The target is Mu-like prophage protein gp36, from Gammaproteobacteria.

Target sequence: MTYCTPQELIAHANRARLIGQLAGSDYAPLPAADDVQQYFTQGIVAPGYEQALSDLKARVEQAISLAAGDIDGYLTLLPDMRFPVETLKTACMDMALYRLFDVLDDKSVVKQLNDARHAFFNRLITGAAAKRQEAAYGSAQTDGPAAYWTDDRLQGY

Starting antibody Fv, with heavy (HC) and light (LC) chains each numbered sequentially: VH: QVQLVQSGAEVKKPGASVKLSCKASGFTSTSYFMSWVRQAPGQGLEWMGEITSFRSKTNYAQKFQGRVTITADTSTSTAYMELSSLRSEDTAVYYCARQDSPYDDPSFFSWENWSFSWGQGTLVTVSS VL: DIQMTQSPSSLSASVGDKVTITCHASQGISGVVAWYQQKPGKAPKPLIYASSNLQSGVPSRFSGGGSGADYTLTISSLQPEDFATYYCQQLLYYPLTFGQGTKVEIK

In silico complex, binder last:
């Protein structure tokens, strides 16, 4: 199941002025941002960019699929929580967009948004686990400081 | 102008099933929730279940689990609710209720941008 | 399941009165609450979404507020057309439970 389309992801990136920062291939650079958007919205292929756009489409589809898989994994651990459509769609777009960049530092907005989306779900999962444990034992379980909810984001996310 | 139009009133015998429809028109969003809510005579509102359009995932109230099936046909913009093994206490007005994203292009998490629409209701009478 | 408890269950009021209806959730619901007005024989009419946001076309005498587990619907100056039953609904956790309703009657 996907939460966004390739067209929606590209429009999202274009509004944030990020299309120009996407890596092309070493031998086939991407065309201008408007040409990328026309490809995804209208199927118009800028002359000379056929392979680069085809490769980008495959990358976009894979990025969306992988981001959707991560979200599906989180939702399995939050079965009773209802999310707004926009919450899931925006998370998918931010997480998929992150997968389209080769190298990002900690100052990148793309990396920051991706990390924030993962942290959002992990915080909810940690809170839900604590509540289930309290109900099972009939008493409140207390946790330590904020480190409890971080669960080392580097270990599998 | 957005609108939800429900199928007409039904009279059923105990043990039968009923399948109600809810046709949407005028909506621009393809990402929505469609809930079914019922109201027995003189009683309050009772949530039965819901389907999400983009996941085709259903959630049912425990009371109806195993008797209710909610489906959607995106090609006709129509949602359906089927309730089986009818009893006299299932006599009620049944409503569909749709909650949309207000934009085709959502940029942020937004709880403020809900949009609600309700159908006119369908009376189902279950009597011997 | 989250229980939604409305207070009062019914009230009598005169045109021009300020009316406040409360809704208590059995756990925090982070403002994910809607309010509805229903008149006999009619579908519920959405009034308030996300705790405090007025649905399009709803008169400004209606307002909502609250946080955590406790929410309010306020009608600042009751009008003849406001005599109805009012419901809250939480929309954060399945099942998406309604309050039992508050009937506002003419005094």
């Amino acid at each position: 199941m996907t939460y966004c389309t390739p067209q929606e992801l590209i429009a999202h990136a274009n509004r944030a002025r990020l299309i120009g920062q996407l890596a092309g291939s070493d031998y086939a650079p991407l065309p201008a941002a408007d040409d990328v958007q026309q490809y995804f919205t209208q199927g118009i292929v800028a002359p000379g960019y056929e392979q680069a756009l085809s490769d980008l489409k495959a990358r976009v589809e894979q990025a969306i699929s992988l981001a959707a898989g991560d979200i599906d994994g989180y939702l399995t651990l939050l079965p009773d929580m209802r999310f707004p459509v926009e919450t899931l769609k925006t998370a998918c777009m931010d997480m998929a967009l992150y997968r389209l960049f080769d190298v990002l530092d900690d100052k990148s907005v793309v990396k920051q948004l991706n990390d924030a989306r993962h942290a959002f779900f992990n915080r909810l999962i940690t809170g839900a686990a604590a509540k289930r444990q309290e109900a099972a034992y009939g008493s409140a379980q207390t946790d330590g400081p904020a480190a409890y909810w971080t669960d080392d984001r580097l270990q599998g996310y | 102008q957005v609108q939800l139009v429900q199928s007409g009133a039904e009279v059923k015998k105990p043990g039968a099933s009923v399948k109600l429809s809810c046709k949407a028109s005028g909506f621009t969003s393809t990402s929505y929730f469609m809930s079914w809510v019922r109201q027995a005579p003189g009683q309050g509102l009772e949530w039965m279940g819901e389907i999400t359009s983009f996941r085709s995932k259903t959630n049912y109230a425990q009371k109806f689990q195993g008797r209710v099936t909610i489906t959607a046909d995106t090609s006709t913009s129509t949602a359906y609710m089927e309730l089986s093994s009818l009893r006299s206490e299932d006599t009620a007005v049944y409503y569909c209720a749709r909650q949309d994203s207000p934009y085709d292009d959502p940029s942020f998490f937004s709880w403020e941008n809900w949009s609600f629409s309700w159908g006119q209701g369908t009376l189902v009478t279950v009597s011997s | 399941d989250i229980q939604m408890t409305q207070s009062p269950s019914s009230l009598s009021a005169s045109v021009g009165d300020k009316v406040t209806i409360t809704c208590h959730a059995s756990q925090g619901i982070s403002g994910v609450v809607a309010w509805y007005q229903q008149k006999p024989g009619k579908a519920p009419k959405p009034l308030i979404y996300a705790s405090s946001n007025l649905q399009s076309g709803v008169p400004s005498r209606f307002s909502g507020g609250g946080s955590g587990a406790d929410y309010t619907l306020t009608i600042s100056s009751l009008q003849p057309e406001d005599f109805a039953t009012y419901y809250c609904q939480q929309l954060l956790y399945y099942p998406l439970t309604f309050g039992q309703g508050t009937k506002v009657e003419i005094k």

Every structure and binding effect described here is computed rather than measured.

What is your verdict on LC S51A: a help, a hindrance, or neither for binding? Neither, the prediction says. LC Ser51 has no steady target contact to lose, though the variant cannot be placed reliably. The starting design remains the baseline.

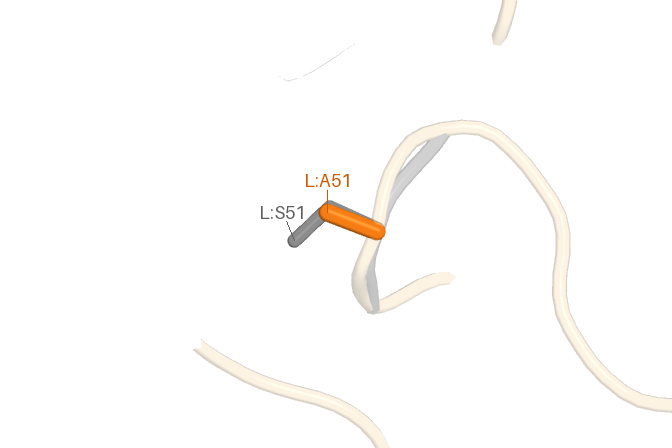
LC S51A, with the old side chain gray and the new one orange; target residues, blue in other close-ups, are too distant to appear. In every panel, a dashed line is a polar contact in that particular model; only those that persist from model to model count as bonds in the text.

Can you tell me if HC S56K/Q99W compromises binding? Yes, predicted binding is compromised. HC Ser56 has no lasting contact, but HC Gln99 hydrogen-bonds to target Arg82. Tryptophan may be too bulky there, although the variant's placement is uncertain and either change could be responsible.

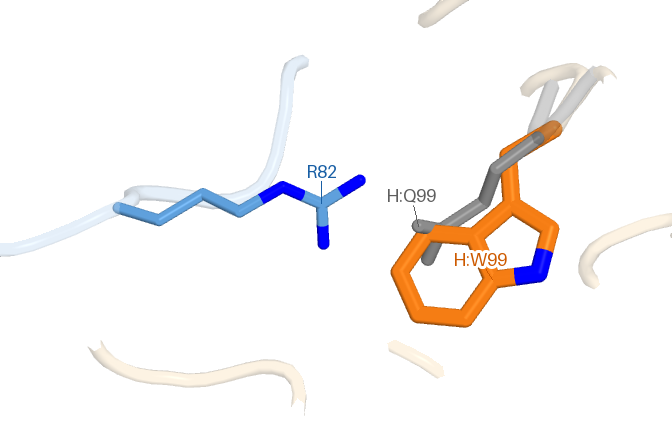
HC Q99W overlaid on the earlier pose, beside target Arg82.

Which direction does affinity move with HC F33Y? Upward, by prediction. HC Phe33 rests against target Arg82, Pro84 and Val85. Tyrosine keeps the Arg82 and Val85 contacts and hydrogen-bonds to the backbone of target Phe83, suggesting that its added hydroxyl finds a useful partner. The binder shifts, and HC Arg55 gains a salt bridge to target Asp72 while LC Leu91 loses its backbone bond to target Arg82. This becomes the baseline.

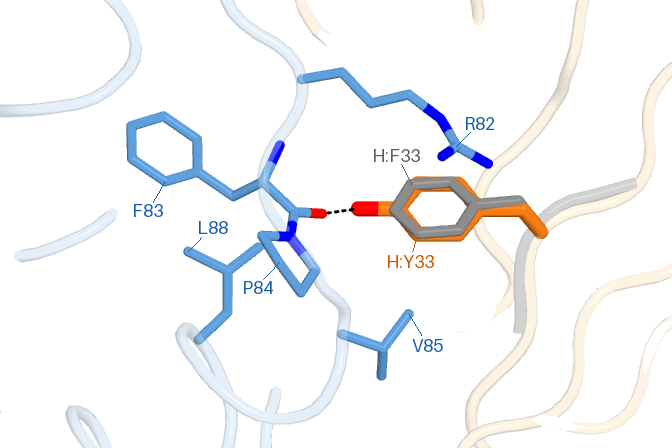
HC F33Y in the new pose, with target Arg82, Phe83, Pro84 and Val85.

Is HC F54W/R55N/E112Y a help, a hindrance, or neither? A large predicted hindrance. In the baseline, HC Phe54 lies against target Tyr3, Val85 and Leu88, HC Arg55 bonds to target Met1 and Asp72, and HC Glu112 has no steady partner. Crowding and a lost salt bridge are plausible causes, but no dependable structure emerges to check them.

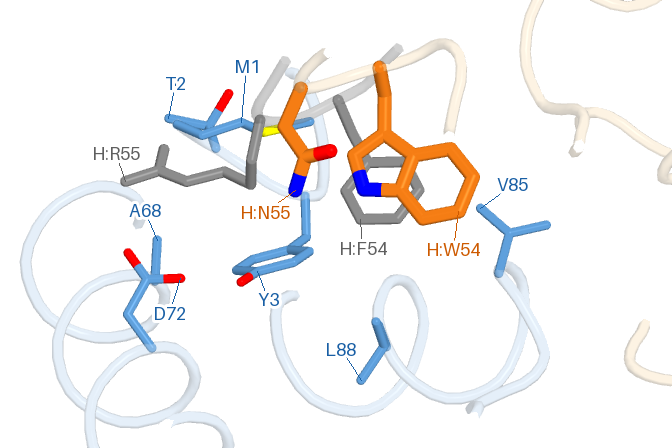
HC F54W/R55N with target Met1, Tyr3, Asp72, Val85 and Leu88.

Does HC S31P/F54L compromise binding? Yes, it is computed to weaken. Proline lacks the hydroxyl of HC Ser31, a residue that hydrogen-bonds to target Lys89, and leucine reshapes the side chain facing target Tyr3, Val85 and Leu88. The new contacts are uncertain, and neither change can be singled out.

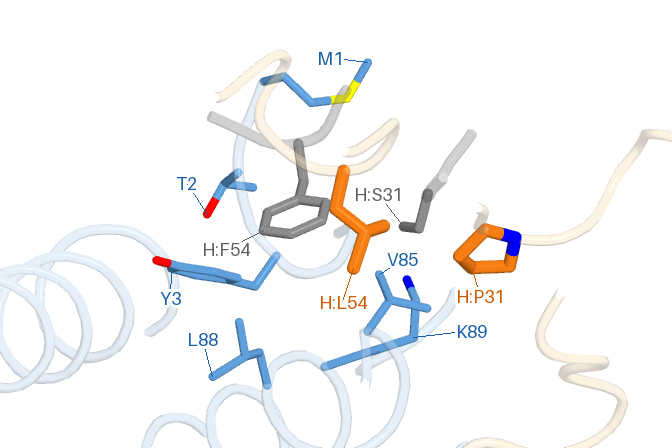
HC S31P/F54L with target Tyr3, Val85, Leu88 and Lys89.

Where does affinity go with HC S101E? Nowhere; the prediction stays about level. HC Ser101 touches target Val85, whereas glutamate spans Pro84 to Glu86 and hydrogen-bonds to the backbone of Val85 and Glu86. The cost of burying a charge may offset these gains, as may the lost bond from HC Arg55 to target Met1. The baseline stands.

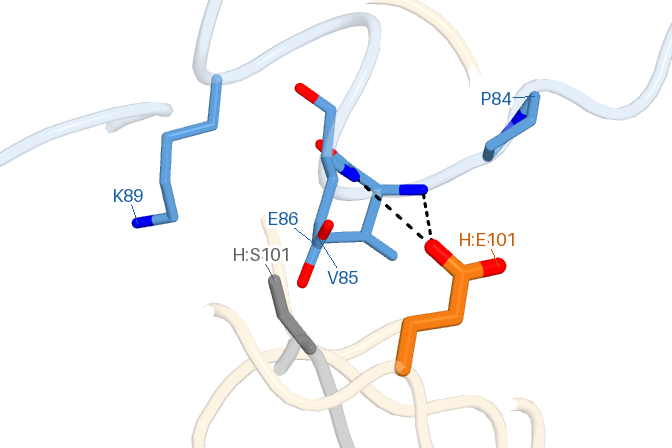
HC S101E with target Pro84, Val85, Glu86 and Lys89.

Would you call HC F54I/S101E/Y103P a help, a hindrance, or neither? A predicted help, and the new baseline. HC Ile54 keeps target Tyr3 and Val85 while trading Leu88 for Lys89, and HC Glu101 again bonds to the target backbone. HC Pro103 largely gives up the tyrosine's contact with target Glu86, which HC Ser31 engages as the binder shifts. Since HC S101E alone is neutral, the gain probably needs at least one of the other changes.

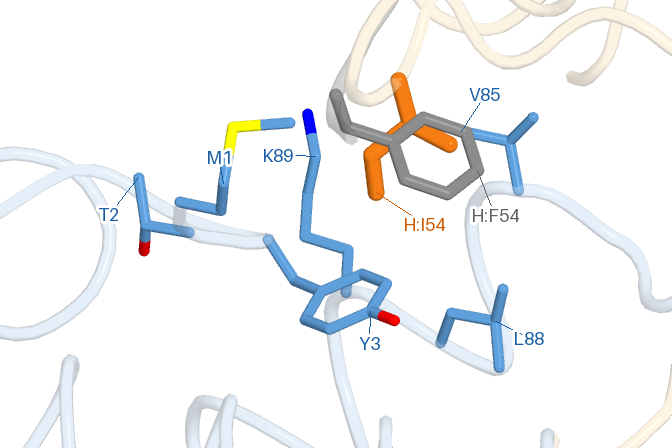
HC F54I with target Tyr3, Val85, Leu88 and Lys89.

Can you tell me if HC S56G/F116E compromises binding? It doesn't; it strengthens predicted binding, and both changes enter the baseline. Neither position steadily touches the target before or after, so any explanation is indirect. Altered loop shape may be why HC Asp104 gains a salt bridge to target Arg15, while HC Tyr33 loses a bond to the backbone of target Val85.

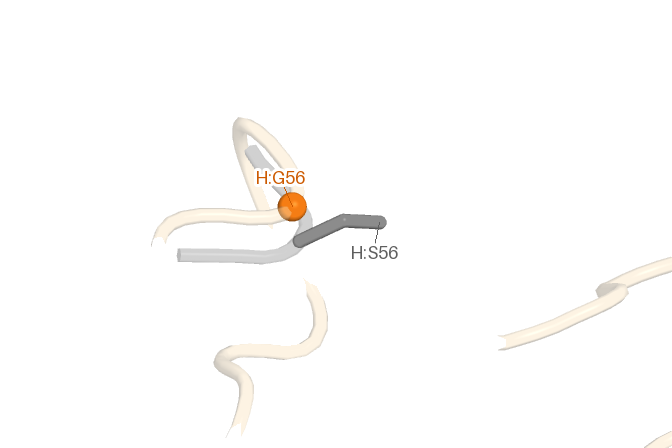
HC S56G, with no target residue near enough to draw.

Which way does affinity move with HC Q99E? Sharply downward in the prediction. The hydrogen bond to target Arg82 becomes a salt bridge, but HC Glu50 already pairs with that arginine, and a second acid nearby may be costly to bury. The binder also shifts, losing CDR-H3 contacts with target Arg15, Thr87 and Phe120.

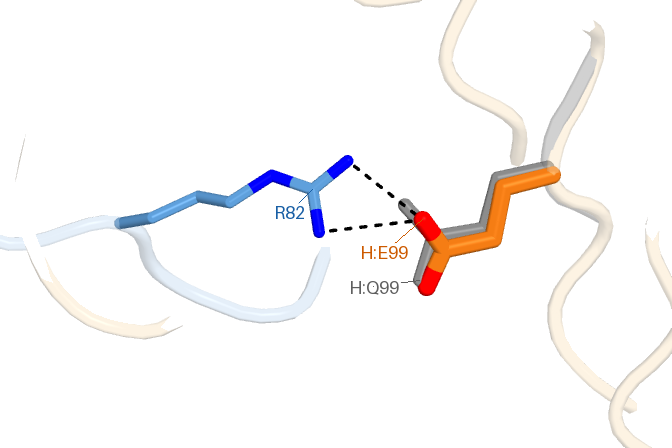
HC Q99E beside target Arg82.

What is your verdict on HC I54V/F109G with LC S30Y: help, hindrance, or neither? A predicted hindrance. The shorter HC Val54 no longer reaches target Leu88, and HC Gly109 has no ring to lay against target Phe120. LC Tyr30 covers target Gly144 to Ala146, a stretch the serine only grazes, but this apparently cannot repay the lost hydrophobic packing.

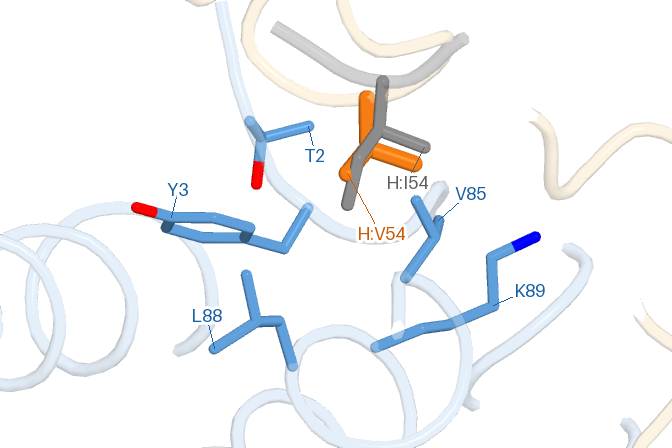
HC I54V with target Tyr3, Val85 and Leu88.

Does HC D105H with LC S30Y/L96D compromise binding? Yes, modelled binding suffers badly. HC His105 loses a faint contact with target Glu86, LC Tyr30 gains a hydrogen bond to target Lys131, and LC Asp96 replaces leucine's packing against target Arg82 with a salt bridge. As with HC Q99E, extra acid near this arginine may be harmful, though this step does not isolate it.

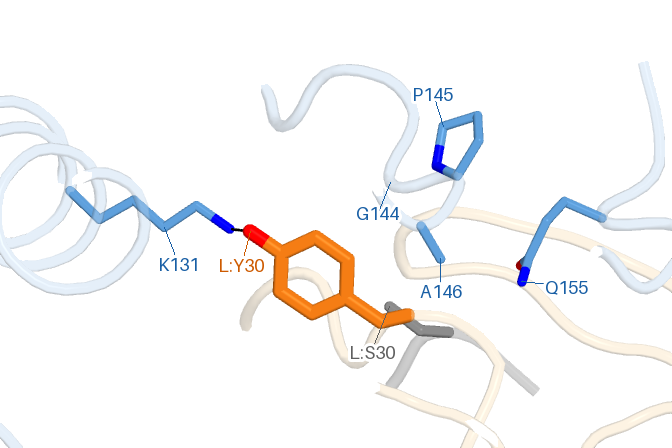
LC S30Y with target Lys131, Gly144 and Pro145.

Which direction does affinity take with HC P102T and LC L91N? Downward, as computed. HC Thr102 loses proline's slight touch on target Glu86, and LC Asn91 loses leucine's backbone hydrogen bond to target Arg82. Bonds to target Arg15 and Thr87 also disappear as the binder moves, suggesting that one or both original residues support loop shape.

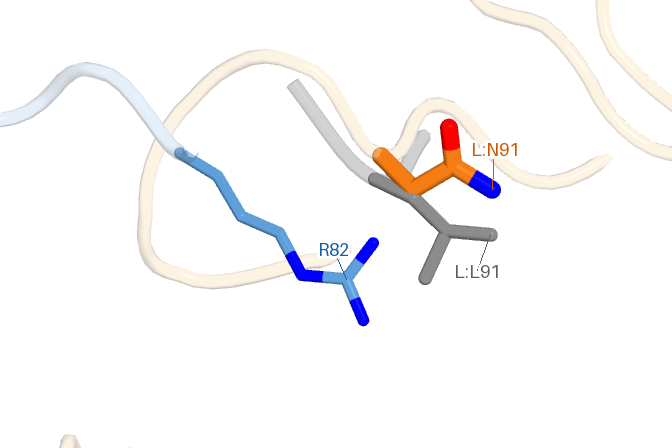
LC L91N beside target Arg82.

Is HC P103S/D104E with LC L92F a help, a hindrance, or neither? Neither, really, by prediction. HC Ser103 only brushes target Glu86, as proline does, and HC Glu104 loses aspartate's bonds to target Arg15 and Glu86. LC Phe92 keeps the backbone bond to target Arg82 and adds packing against Met81, which may compensate. The baseline is unchanged.

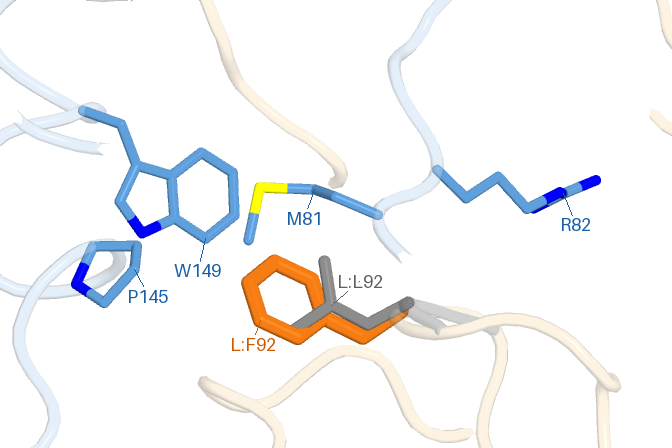
LC L92F with target Met81, Arg82, Pro145 and Trp149.

Can you say whether HC S53R/W111L with LC L91W compromises binding? Yes, predicted binding falls steeply. HC Ser53 hardly meets target Val85, but HC Trp111 covers target Arg82 to Pro84, and both it and LC Leu91 hydrogen-bond to Arg82. Losing the broad indole or adding bulk nearby could disrupt this site, though the variant's position is unresolved.

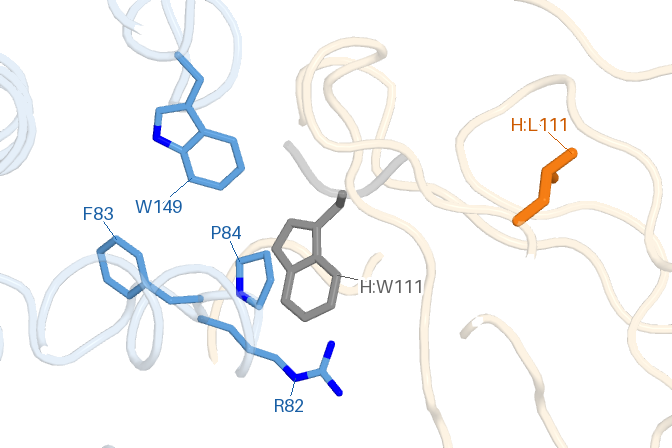
HC W111L overlaid on the earlier pose, with target Arg82, Phe83 and Pro84.

Where does affinity move with HC K57M? Nowhere much; the prediction stays put, and so does the baseline. HC Lys57 has no stable partner, while methionine settles against target Tyr3 and Leu75. The contacts do not explain why this added packing brings no gain.

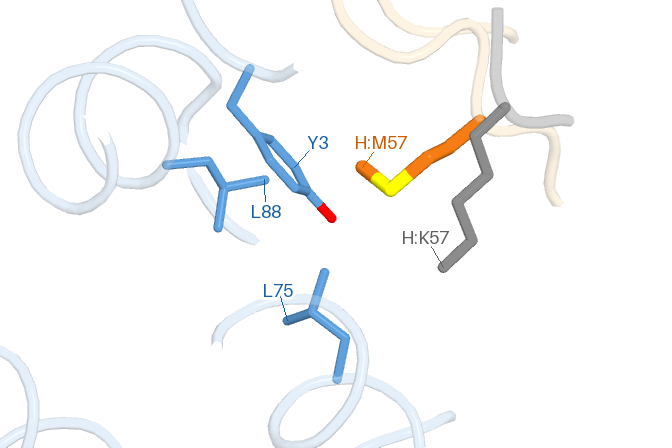
HC K57M with target Tyr3, Leu75 and Leu88.

Would you judge HC Y32M/Y33W/P103N a help, a hindrance, or neither? A major hindrance, in the prediction. HC positions 32 and 103 have little contact either way. HC Trp33 lies against target Arg82, Pro84 and Val85 but lacks tyrosine's bond to the Phe83 backbone. That fits a role for the hydroxyl, although the salt bridge to target Arg15 goes too.

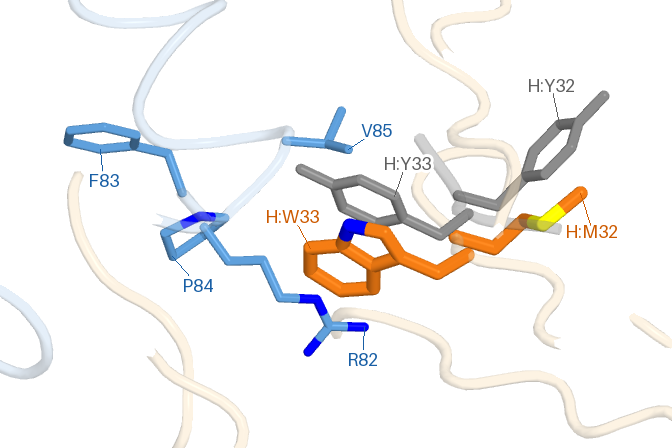
HC Y32M/Y33W with target Arg82, Phe83, Pro84 and Val85.

Does HC P106S with LC L91N compromise binding? Yes, weaker binding is expected. HC Ser106 loses proline's glancing contact with target Leu154, and LC Asn91 again forfeits the bond to target Arg82. HC Asp105 takes over target Arg15 from HC Asp104, and HC Phe109 leaves target Phe120. Suspicion falls on LC L91N, but it is never tested alone.

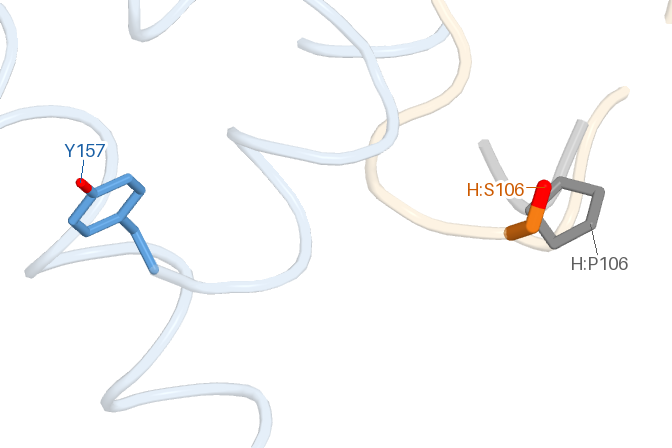
HC P106S beside target Tyr157.

The best design is the baseline from step eight, which carries HC F33Y/F54I/S56G/S101E/Y103P/F116E. It has a confidently modelled interface and is predicted to bind far better than the start.

Final sequence: VH: QVQLVQSGAEVKKPGASVKLSCKASGFTSTSYYMSWVRQAPGQGLEWMGEITSIRGKTNYAQKFQGRVTITADTSTSTAYMELSSLRSEDTAVYYCARQDEPPDDPSFFSWENWSESWGQGTLVTVSS VL: DIQMTQSPSSLSASVGDKVTITCHASQGISGVVAWYQQKPGKAPKPLIYASSNLQSGVPSRFSGGGSGADYTLTISSLQPEDFATYYCQQLLYYPLTFGQGTKVEIK

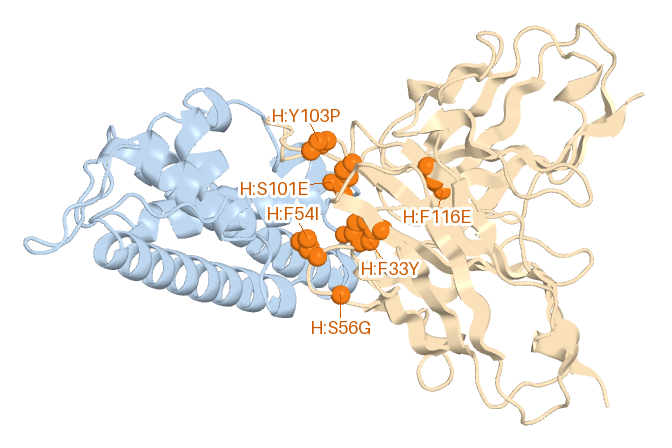
The final complex, with the target pale blue, the binder pale orange and the changed side chains as orange spheres.

The predictions favor a binder built around target Arg82 and its neighbors. That arginine takes one acid, HC Glu50, alongside neutral HC Gln99, packing from HC Trp111 and LC Leu96, and backbone bonds from LC Leu91 and Leu92. LC Tyr93 and Tyr94 cover target Met81. The clearest single gain is tyrosine at HC 33, which offers both a ring and a hydrogen bond to the target backbone.

Around this core, on evidence from combined changes, the favored design places hydrophobic HC Ile54 against target Tyr3, Val85 and Leu88, and aromatic HC Phe109 against target Phe120. HC Arg55 and Asp104 supply opposite charges for target Asp72 and Arg15. The predictions argue against adding acids or bulk around target Arg82, stripping away hydrophobic packing, or assuming that more contacts mean tighter binding.